# A nanobody against a winged helix protein

The target is a bacterial winged helix DNA-binding domain-containing protein.

Target sequence: MTPDGFDELIHPSTRLSLMATLAAADWAEFAYLKEQLGLSDSALSKQLSTLEDAGYLTTDRQATGRRRTVRAQLTDRGRNAFAGHMAALQAIVAQSLAK

Starting nanobody, numbered sequentially along its chain: EVQLVESGGGVVQPGRSLRLSCAASGFNISTYNMHWVRQAPGKGLEWIGNIGLLGLTNYNPSLKSLVTISRDDSTNTLYLQMNSLRAEDTAIYYCARRGGGSPGYTPGSPYFSSWGKGTLVTVSS

This is the structural model for those sequences.
Amino acid sequence: MTPDGFDELIHPSTRLSLMATLAAADWAEFAYLKEQLGLSDSALSKQLSTLEDAGYLTTDRQATGRRRTVRAQLTDRGRNAFAGHMAALQAIVAQSLAK
Amino acid sequence: EVQLVESGGGVVQPGRSLRLSCAASGFNISTYNMHWVRQAPGKGLEWIGNIGLLGLTNYNPSLKSLVTISRDDSTNTLYLQMNSLRAEDTAIYYCARRGGGSPGYTPGSPYFSSWGKGTLVTVSS
Repeated sequence: MTPDGFDELIHPSTRLSLMATLAAADWAEFAYLKEQLGLSDSALSKQLSTLEDAGYLTTDRQATGRRRTVRAQLTDRGRNAFAGHMAALQAIVAQSLAK
Repeated sequence: EVQLVESGGGVVQPGRSLRLSCAASGFNISTYNMHWVRQAPGKGLEWIGNIGLLGLTNYNPSLKSLVTISRDDSTNTLYLQMNSLRAEDTAIYYCARRGGGSPGYTPGSPYFSSWGKGTLVTVSS
């Protein structure tokens, strides 16, 4: 059916984009993620909570001047899960190109 | 402990090629987006390019024809190949990992969260 490493939690387009954005960096601030993904505060917060509950990322509150910020960072498990999912997608495409 | 150690710099003549190395330890470079940046004397940081998941690369458009980034996952080493070197390529070259947003978030400001001490390349006739 699906290749090994395909991750149903990561696959929906919004979470895929969020995971890709986080994988490109050591960590990302909430405002940065909103800007990159074009999401509302509530939509981004929901996506981060879903991934944090799965153990794929952690969040940390930062105090910077008079602003509160949230910073998200992939766990090792999350980084590996994303890499595995991308390899699975690549395998699907490669199989199609061989036909 | 995350460590990045650049090497391969030196004095080279214009028009020559040079390959820089970045030995990484404390993490697996195959799952990170790794960057090369440089700083010429008296100038700010200039981004050269990156290599990320699946070996996908992106380059500064002004340097794209002159540089190639690669990595060797088995040795956890990042490479920068530079060709047709010019005097303006004289700089300290760093490999780095990047944060998403600056601390305290300043839009449009790149932030490199980990980087080495750099390796000096001098292009001199």

All structures and binding outcomes here are computational estimates, and none has been measured.

## Across the CDR loops

Problem 1. How does p.Asn33Tyr + p.Gly100Trp, in the binder's CDR1 and CDR3, compare with the start?

Solution. It is predicted to bind worse, so the start remains the running best. Binder Asn33 packed against target Ala24 and hydrogen-bonded to its backbone, while binder Gly100 made backbone hydrogen bonds with target Trp27 and Glu29. Large rings may crowd such close approaches, but the variant cannot be placed reliably, and neither substitution can be blamed alone.

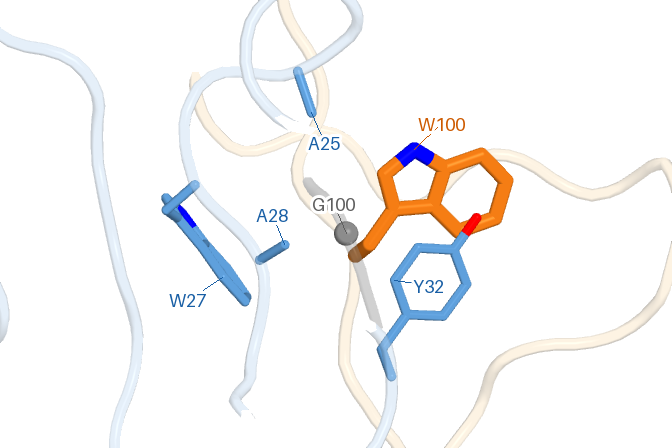
Binder p.Gly100Trp near target Ala25, Trp27, Ala28 and Tyr32, with the old side chain gray, the new one orange and target residues blue. In every panel, a dashed line is a polar contact in that particular model; a bond that most other predictions lack is treated as absent in the text.

Problem 2. What does p.Gly101Lys do in CDR3?

Solution. Predicted binding is about the same, and the substitution is not kept. The glycine only grazed target Trp27 and Tyr32. Lysine lays its long side chain against target Ala25 and Tyr32, and its backbone bonds with target Trp27 and Glu29. Losses elsewhere, including binder Asn33's hydrogen bond, may offset these additions.

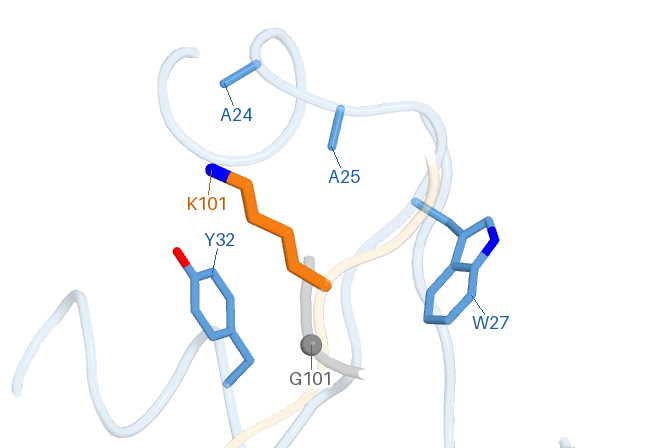
Binder p.Gly101Lys with target Ala24, Ala25, Trp27 and Tyr32.

Problem 3. How does p.Arg98Tyr, near the base of CDR3, fare?

Solution. It brings a predicted loss and is dropped. Binder Arg98 made a backbone hydrogen bond with target Asp26. Tyrosine could in principle do likewise, and without a dependable model the cause stays open.

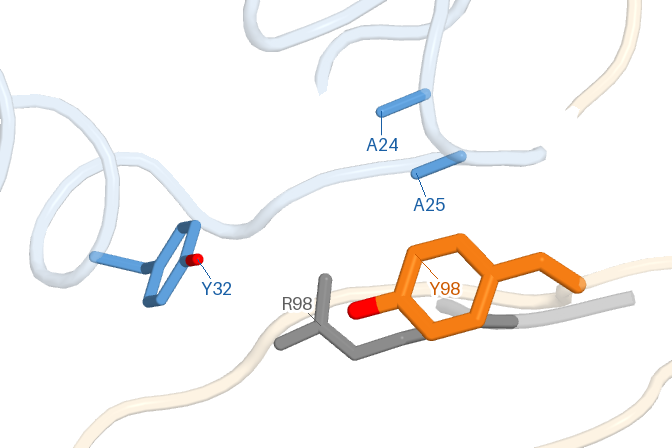
Binder p.Arg98Tyr with target Ala24, Ala25 and Tyr32.

Problem 4. What follows from p.Leu54Tyr + p.Arg97Lys, in CDR2 and CDR3?

Solution. The pair is predicted to bind far worse and is discarded. Binder Leu54 rested against target Met86 and Gln90, and binder Arg97 formed a salt bridge with target Asp26. Tyrosine is bulkier than leucine, while lysine keeps the charge but lacks arginine's forked hydrogen-bonding group. Either could matter, and the variant's placement is too uncertain to tell.

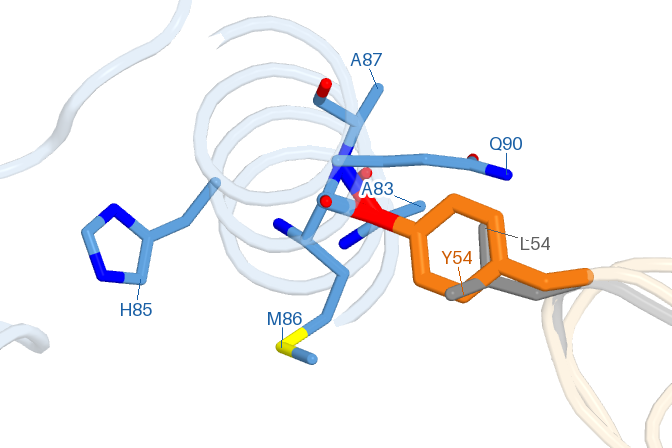
Binder p.Leu54Tyr with target Ala83, Met86, Ala87 and Gln90.

## CDR1 and the target helix at Arg79

Problem 5. What is the effect of p.Thr31Ile in CDR1?

Solution. A predicted gain makes this the running best. Binder Thr31 made a backbone hydrogen bond to target Arg79, whereas Ile31 packs against that residue. Isoleucine plausibly suits the nonpolar stretch of arginine's side chain. Two hydrogen bonds also appear, from binder Tyr32 to target Asp76 and between the backbones of binder Gly101 and target Glu29.

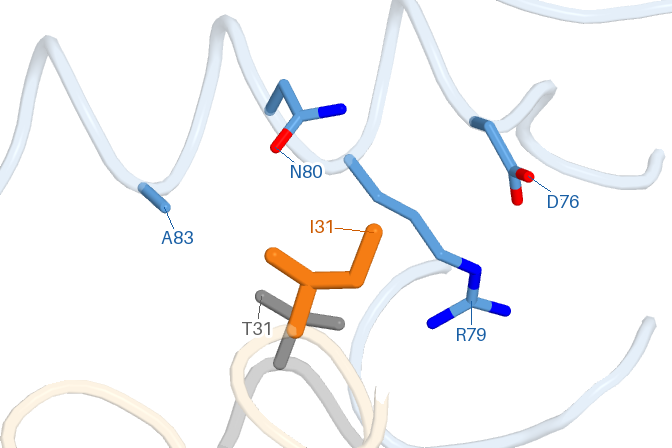
Binder p.Thr31Ile with target Asp76, Arg79, Asn80 and Ala83.

## CDR3 and the target loop from Ala25 to Glu29

Problem 6. With binder Ile31 in place, how does p.Arg98Tyr + p.Ser113Asn fare?

Solution. It is predicted to bind worse and is set aside. Both binder positions keep their hydrogen bonds to target Asp26. The tyrosine adds packing against target Ala25, and the asparagine against Asp26, but binder Leu53 loses touch with target Met86. Extra contact in one place may come at a cost elsewhere.

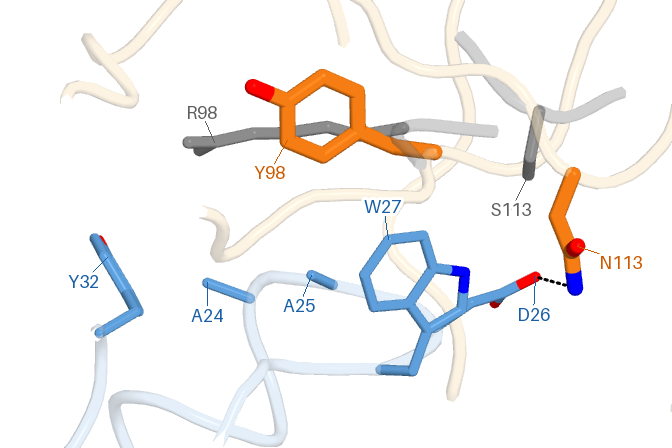
Binder p.Arg98Tyr + p.Ser113Asn with target Ala25, Asp26 and Trp27.

Problem 7. What does p.Arg98Gln do to the running best?

Solution. The predicted loss is large, so arginine stays. Glutamine is shorter and uncharged, but no trustworthy model shows what becomes of the backbone bond to target Asp26. The contacts leave this result unexplained.

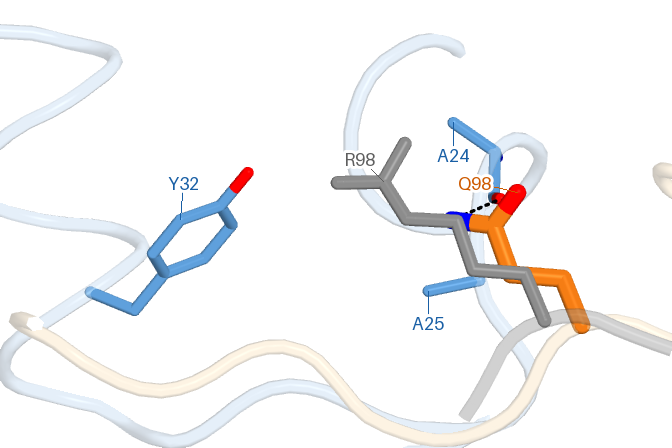
Binder p.Arg98Gln with target Ala24, Ala25 and Tyr32.

Problem 8. What happens with p.Gly101Phe + p.Tyr111Thr, both in CDR3?

Solution. The pair is predicted to bind better, and both substitutions are carried forward. Binder Phe101 keeps glycine's backbone bonds with target Trp27 and Glu29 and adds a ring against target Ala24, Ala25, Ala28 and Tyr32. Three methyl groups and an aromatic ring make a natural surface for phenylalanine. Binder Thr111 gives up tyrosine's packing against target Trp27, and binder Tyr32 loses its bond to target Asp76. The new ring may outweigh these losses, though this trial cannot separate the substitutions.

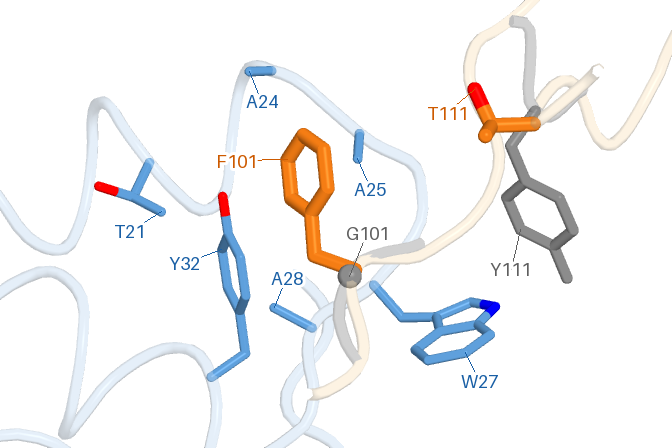
Binder p.Gly101Phe + p.Tyr111Thr with target Ala24, Ala25, Trp27, Ala28 and Tyr32.

Problem 9. How does p.Arg98Gln fare alongside binder Phe101 and Thr111?

Solution. This time it gives a predicted gain and joins the running best. Binder Gln98 packs against target Ala25, as arginine did in this background, but loses the backbone bond with target Asp26. Three CDR1 hydrogen bonds return: binder Ile31 to target Arg79, binder Tyr32 to target Asp76, and binder Asn33 to target Ala24. With the altered CDR3, a shorter side chain may let CDR1 settle more closely. A substitution's predicted effect can reverse when its surroundings change.

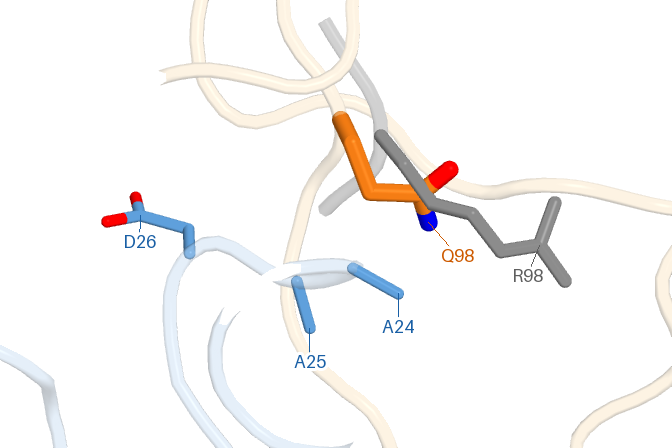
Binder p.Arg98Gln with target Ala24, Ala25 and Asp26.

## CDR3 around target Tyr32

Problem 10. What is the effect of p.Tyr105Ser?

Solution. Predicted binding hardly changes, and tyrosine is retained. Either residue only brushes target Tyr32, so the binder's ring probably contributes little here. Binder Ser113 stops packing against target Asp26, at no evident cost.

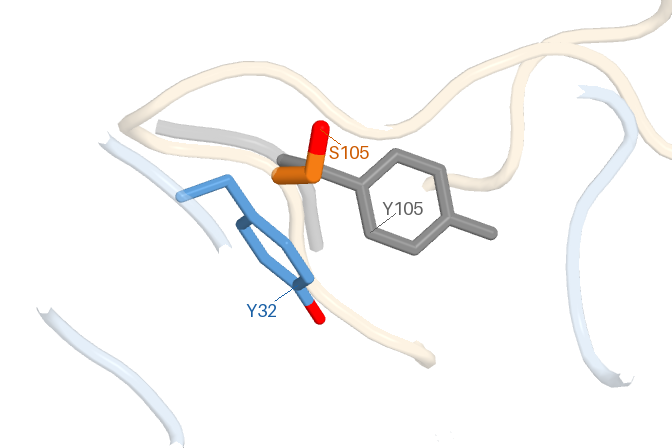
Binder p.Tyr105Ser with target Tyr32.

Problem 11. What does the reversion p.Phe101Gly do?

Solution. It is predicted to bind far worse, so phenylalanine stays. The backbone bonds with target Trp27 and Glu29 survive, but packing against the target's three alanines and Tyr32 disappears. Binder Ser102 and Pro103 also lose packing, against target Glu29 and Tyr32 respectively. This single substitution isolates the ring's value in the running best.

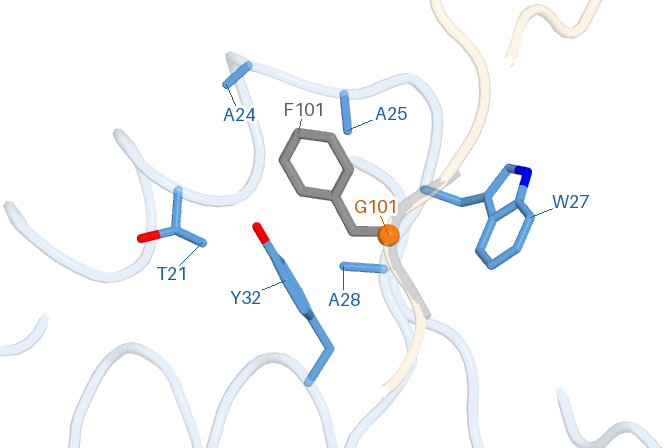
Binder p.Phe101Gly with target Ala24, Ala25, Ala28 and Tyr32.

Problem 12. How does p.Phe101Tyr compare?

Solution. The prediction is essentially level, and the running best stands. Tyrosine preserves the packing and backbone bonds and adds a hydrogen bond to the backbone of target Ala24. That bond may only repay the cost of taking the hydroxyl out of water.

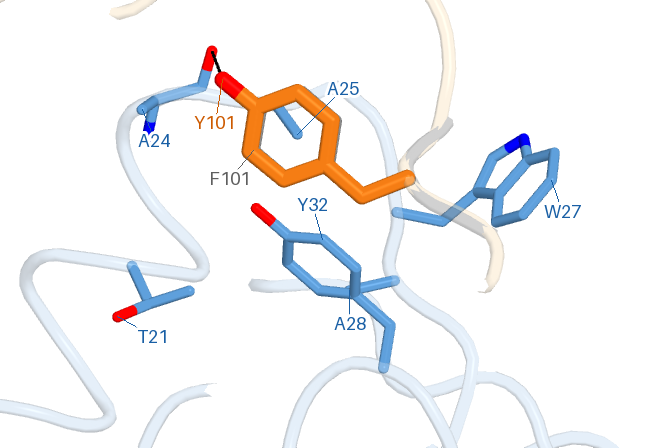
Binder p.Phe101Tyr with target Ala24, Ala25, Ala28 and Tyr32.

## CDR1 at position 29

Problem 13. What follows from p.Ile29Val?

Solution. No real change in binding is predicted, and isoleucine remains. Neither binder residue makes lasting contact with the target, which may be why a side chain one carbon smaller is tolerated.

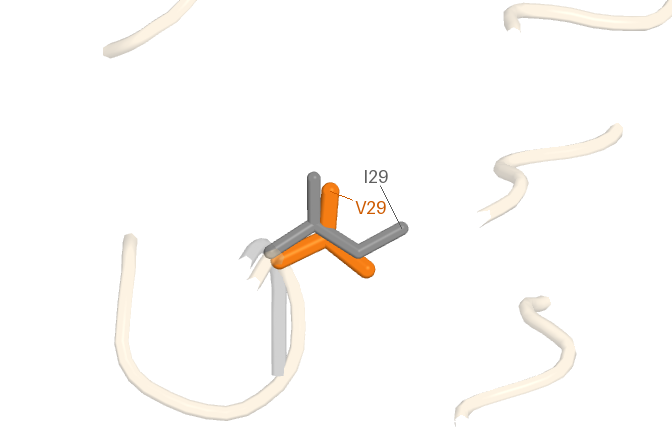
Binder p.Ile29Val, with no target residue near enough to be drawn.

## CDR3 beside target Trp27

Problem 14. How does p.Gly100Phe fare?

Solution. A large predicted loss rules it out. In the running best, binder Gly100 only skims target Asp26 and Trp27. Phenylalanine packs against Trp27 and binder Phe101 reaches target Thr21, but binder Tyr32 loses its bond to target Asp76. Glycine may permit a loop shape or close approach that a side chain disturbs.

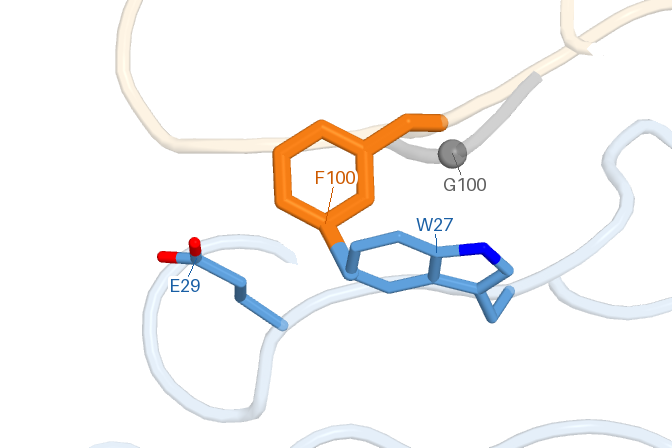
Binder p.Gly100Phe with target Trp27 and Glu29.

Problem 15. What is the effect of p.Phe101Asp?

Solution. The variant is predicted to bind far worse and is rejected. Aspartate keeps the backbone bonds and the contact with target Ala28 and Tyr32, but no longer reaches target Ala24 and Ala25. A short, charged side chain probably suits this largely nonpolar patch poorly, especially near the target's acidic Asp26 and Glu29.

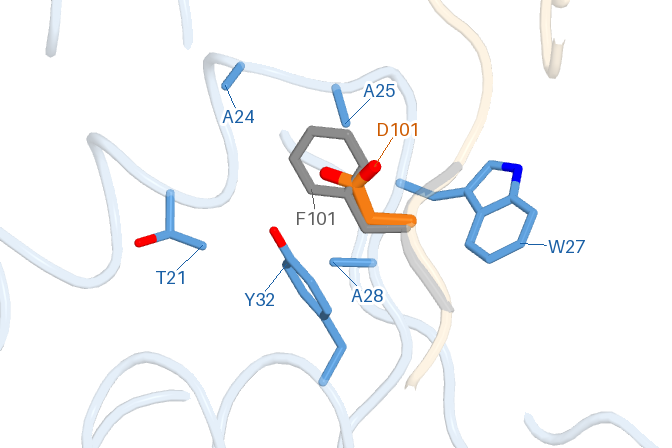
Binder p.Phe101Asp with target Ala24, Ala25, Ala28 and Tyr32.

Problem 16. What does p.Gly100Val do?

Solution. The result is a predicted loss, so glycine stays. Valine packs against target Trp27, which glycine scarcely touched, while binder Ser102 loses its packing against target Glu29. As with phenylalanine, the added contact may not compensate for glycine's small size and backbone freedom.

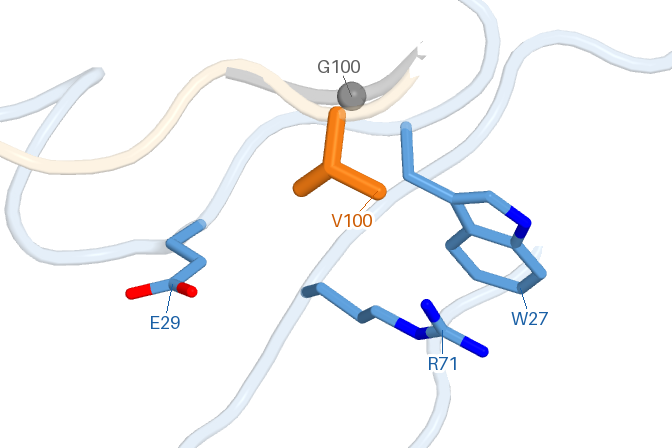
Binder p.Gly100Val with target Trp27, Glu29 and Arg71.

## The whole interface

The overall best design comes from trial 9 and carries p.Thr31Ile + p.Arg98Gln + p.Gly101Phe + p.Tyr111Thr. It is predicted to bind far better than the start, with moderate confidence in the modelled interface.

Final sequence: EVQLVESGGGVVQPGRSLRLSCAASGFNISIYNMHWVRQAPGKGLEWIGNIGLLGLTNYNPSLKSLVTISRDDSTNTLYLQMNSLRAEDTAIYYCARQGGFSPGYTPGSPTFSSWGKGTLVTVSS

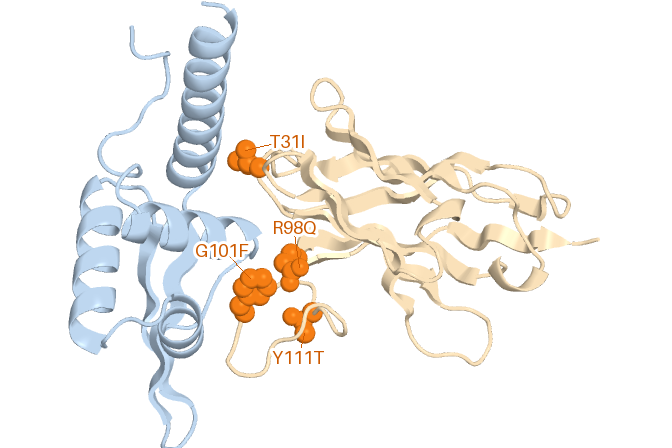
The final complex, with the target pale blue, the binder pale orange and side chains that differ from the start as orange spheres.

The predictions favor an aromatic ring, phenylalanine or tyrosine, at binder position 101, covering target Ala24, Ala25, Ala28 and Tyr32 while its backbone pairs with target Trp27 and Glu29. They also favor nonpolar isoleucine at binder position 31 against target Arg79, and glutamine at binder position 98, though only in the background carrying Phe101 and Thr111.

Around these, the model places binder Arg97, Gly99 and Ser113 at target Asp26, and binder Ser102 and Pro103 at target Glu29. Binder Tyr32 and Asn33 hydrogen-bond to target Asp76 and Ala24, while binder Leu53 and Leu54 supply nonpolar packing against target Phe82, Ala83 and Met86. None of these supporting residues is tested alone.

The predictions argue against replacing binder Gly100 with bulkier residues, against glycine or aspartate at 101, and against tyrosine at 98 in the backgrounds tried. They also disfavor p.Leu54Tyr + p.Arg97Lys as a pair.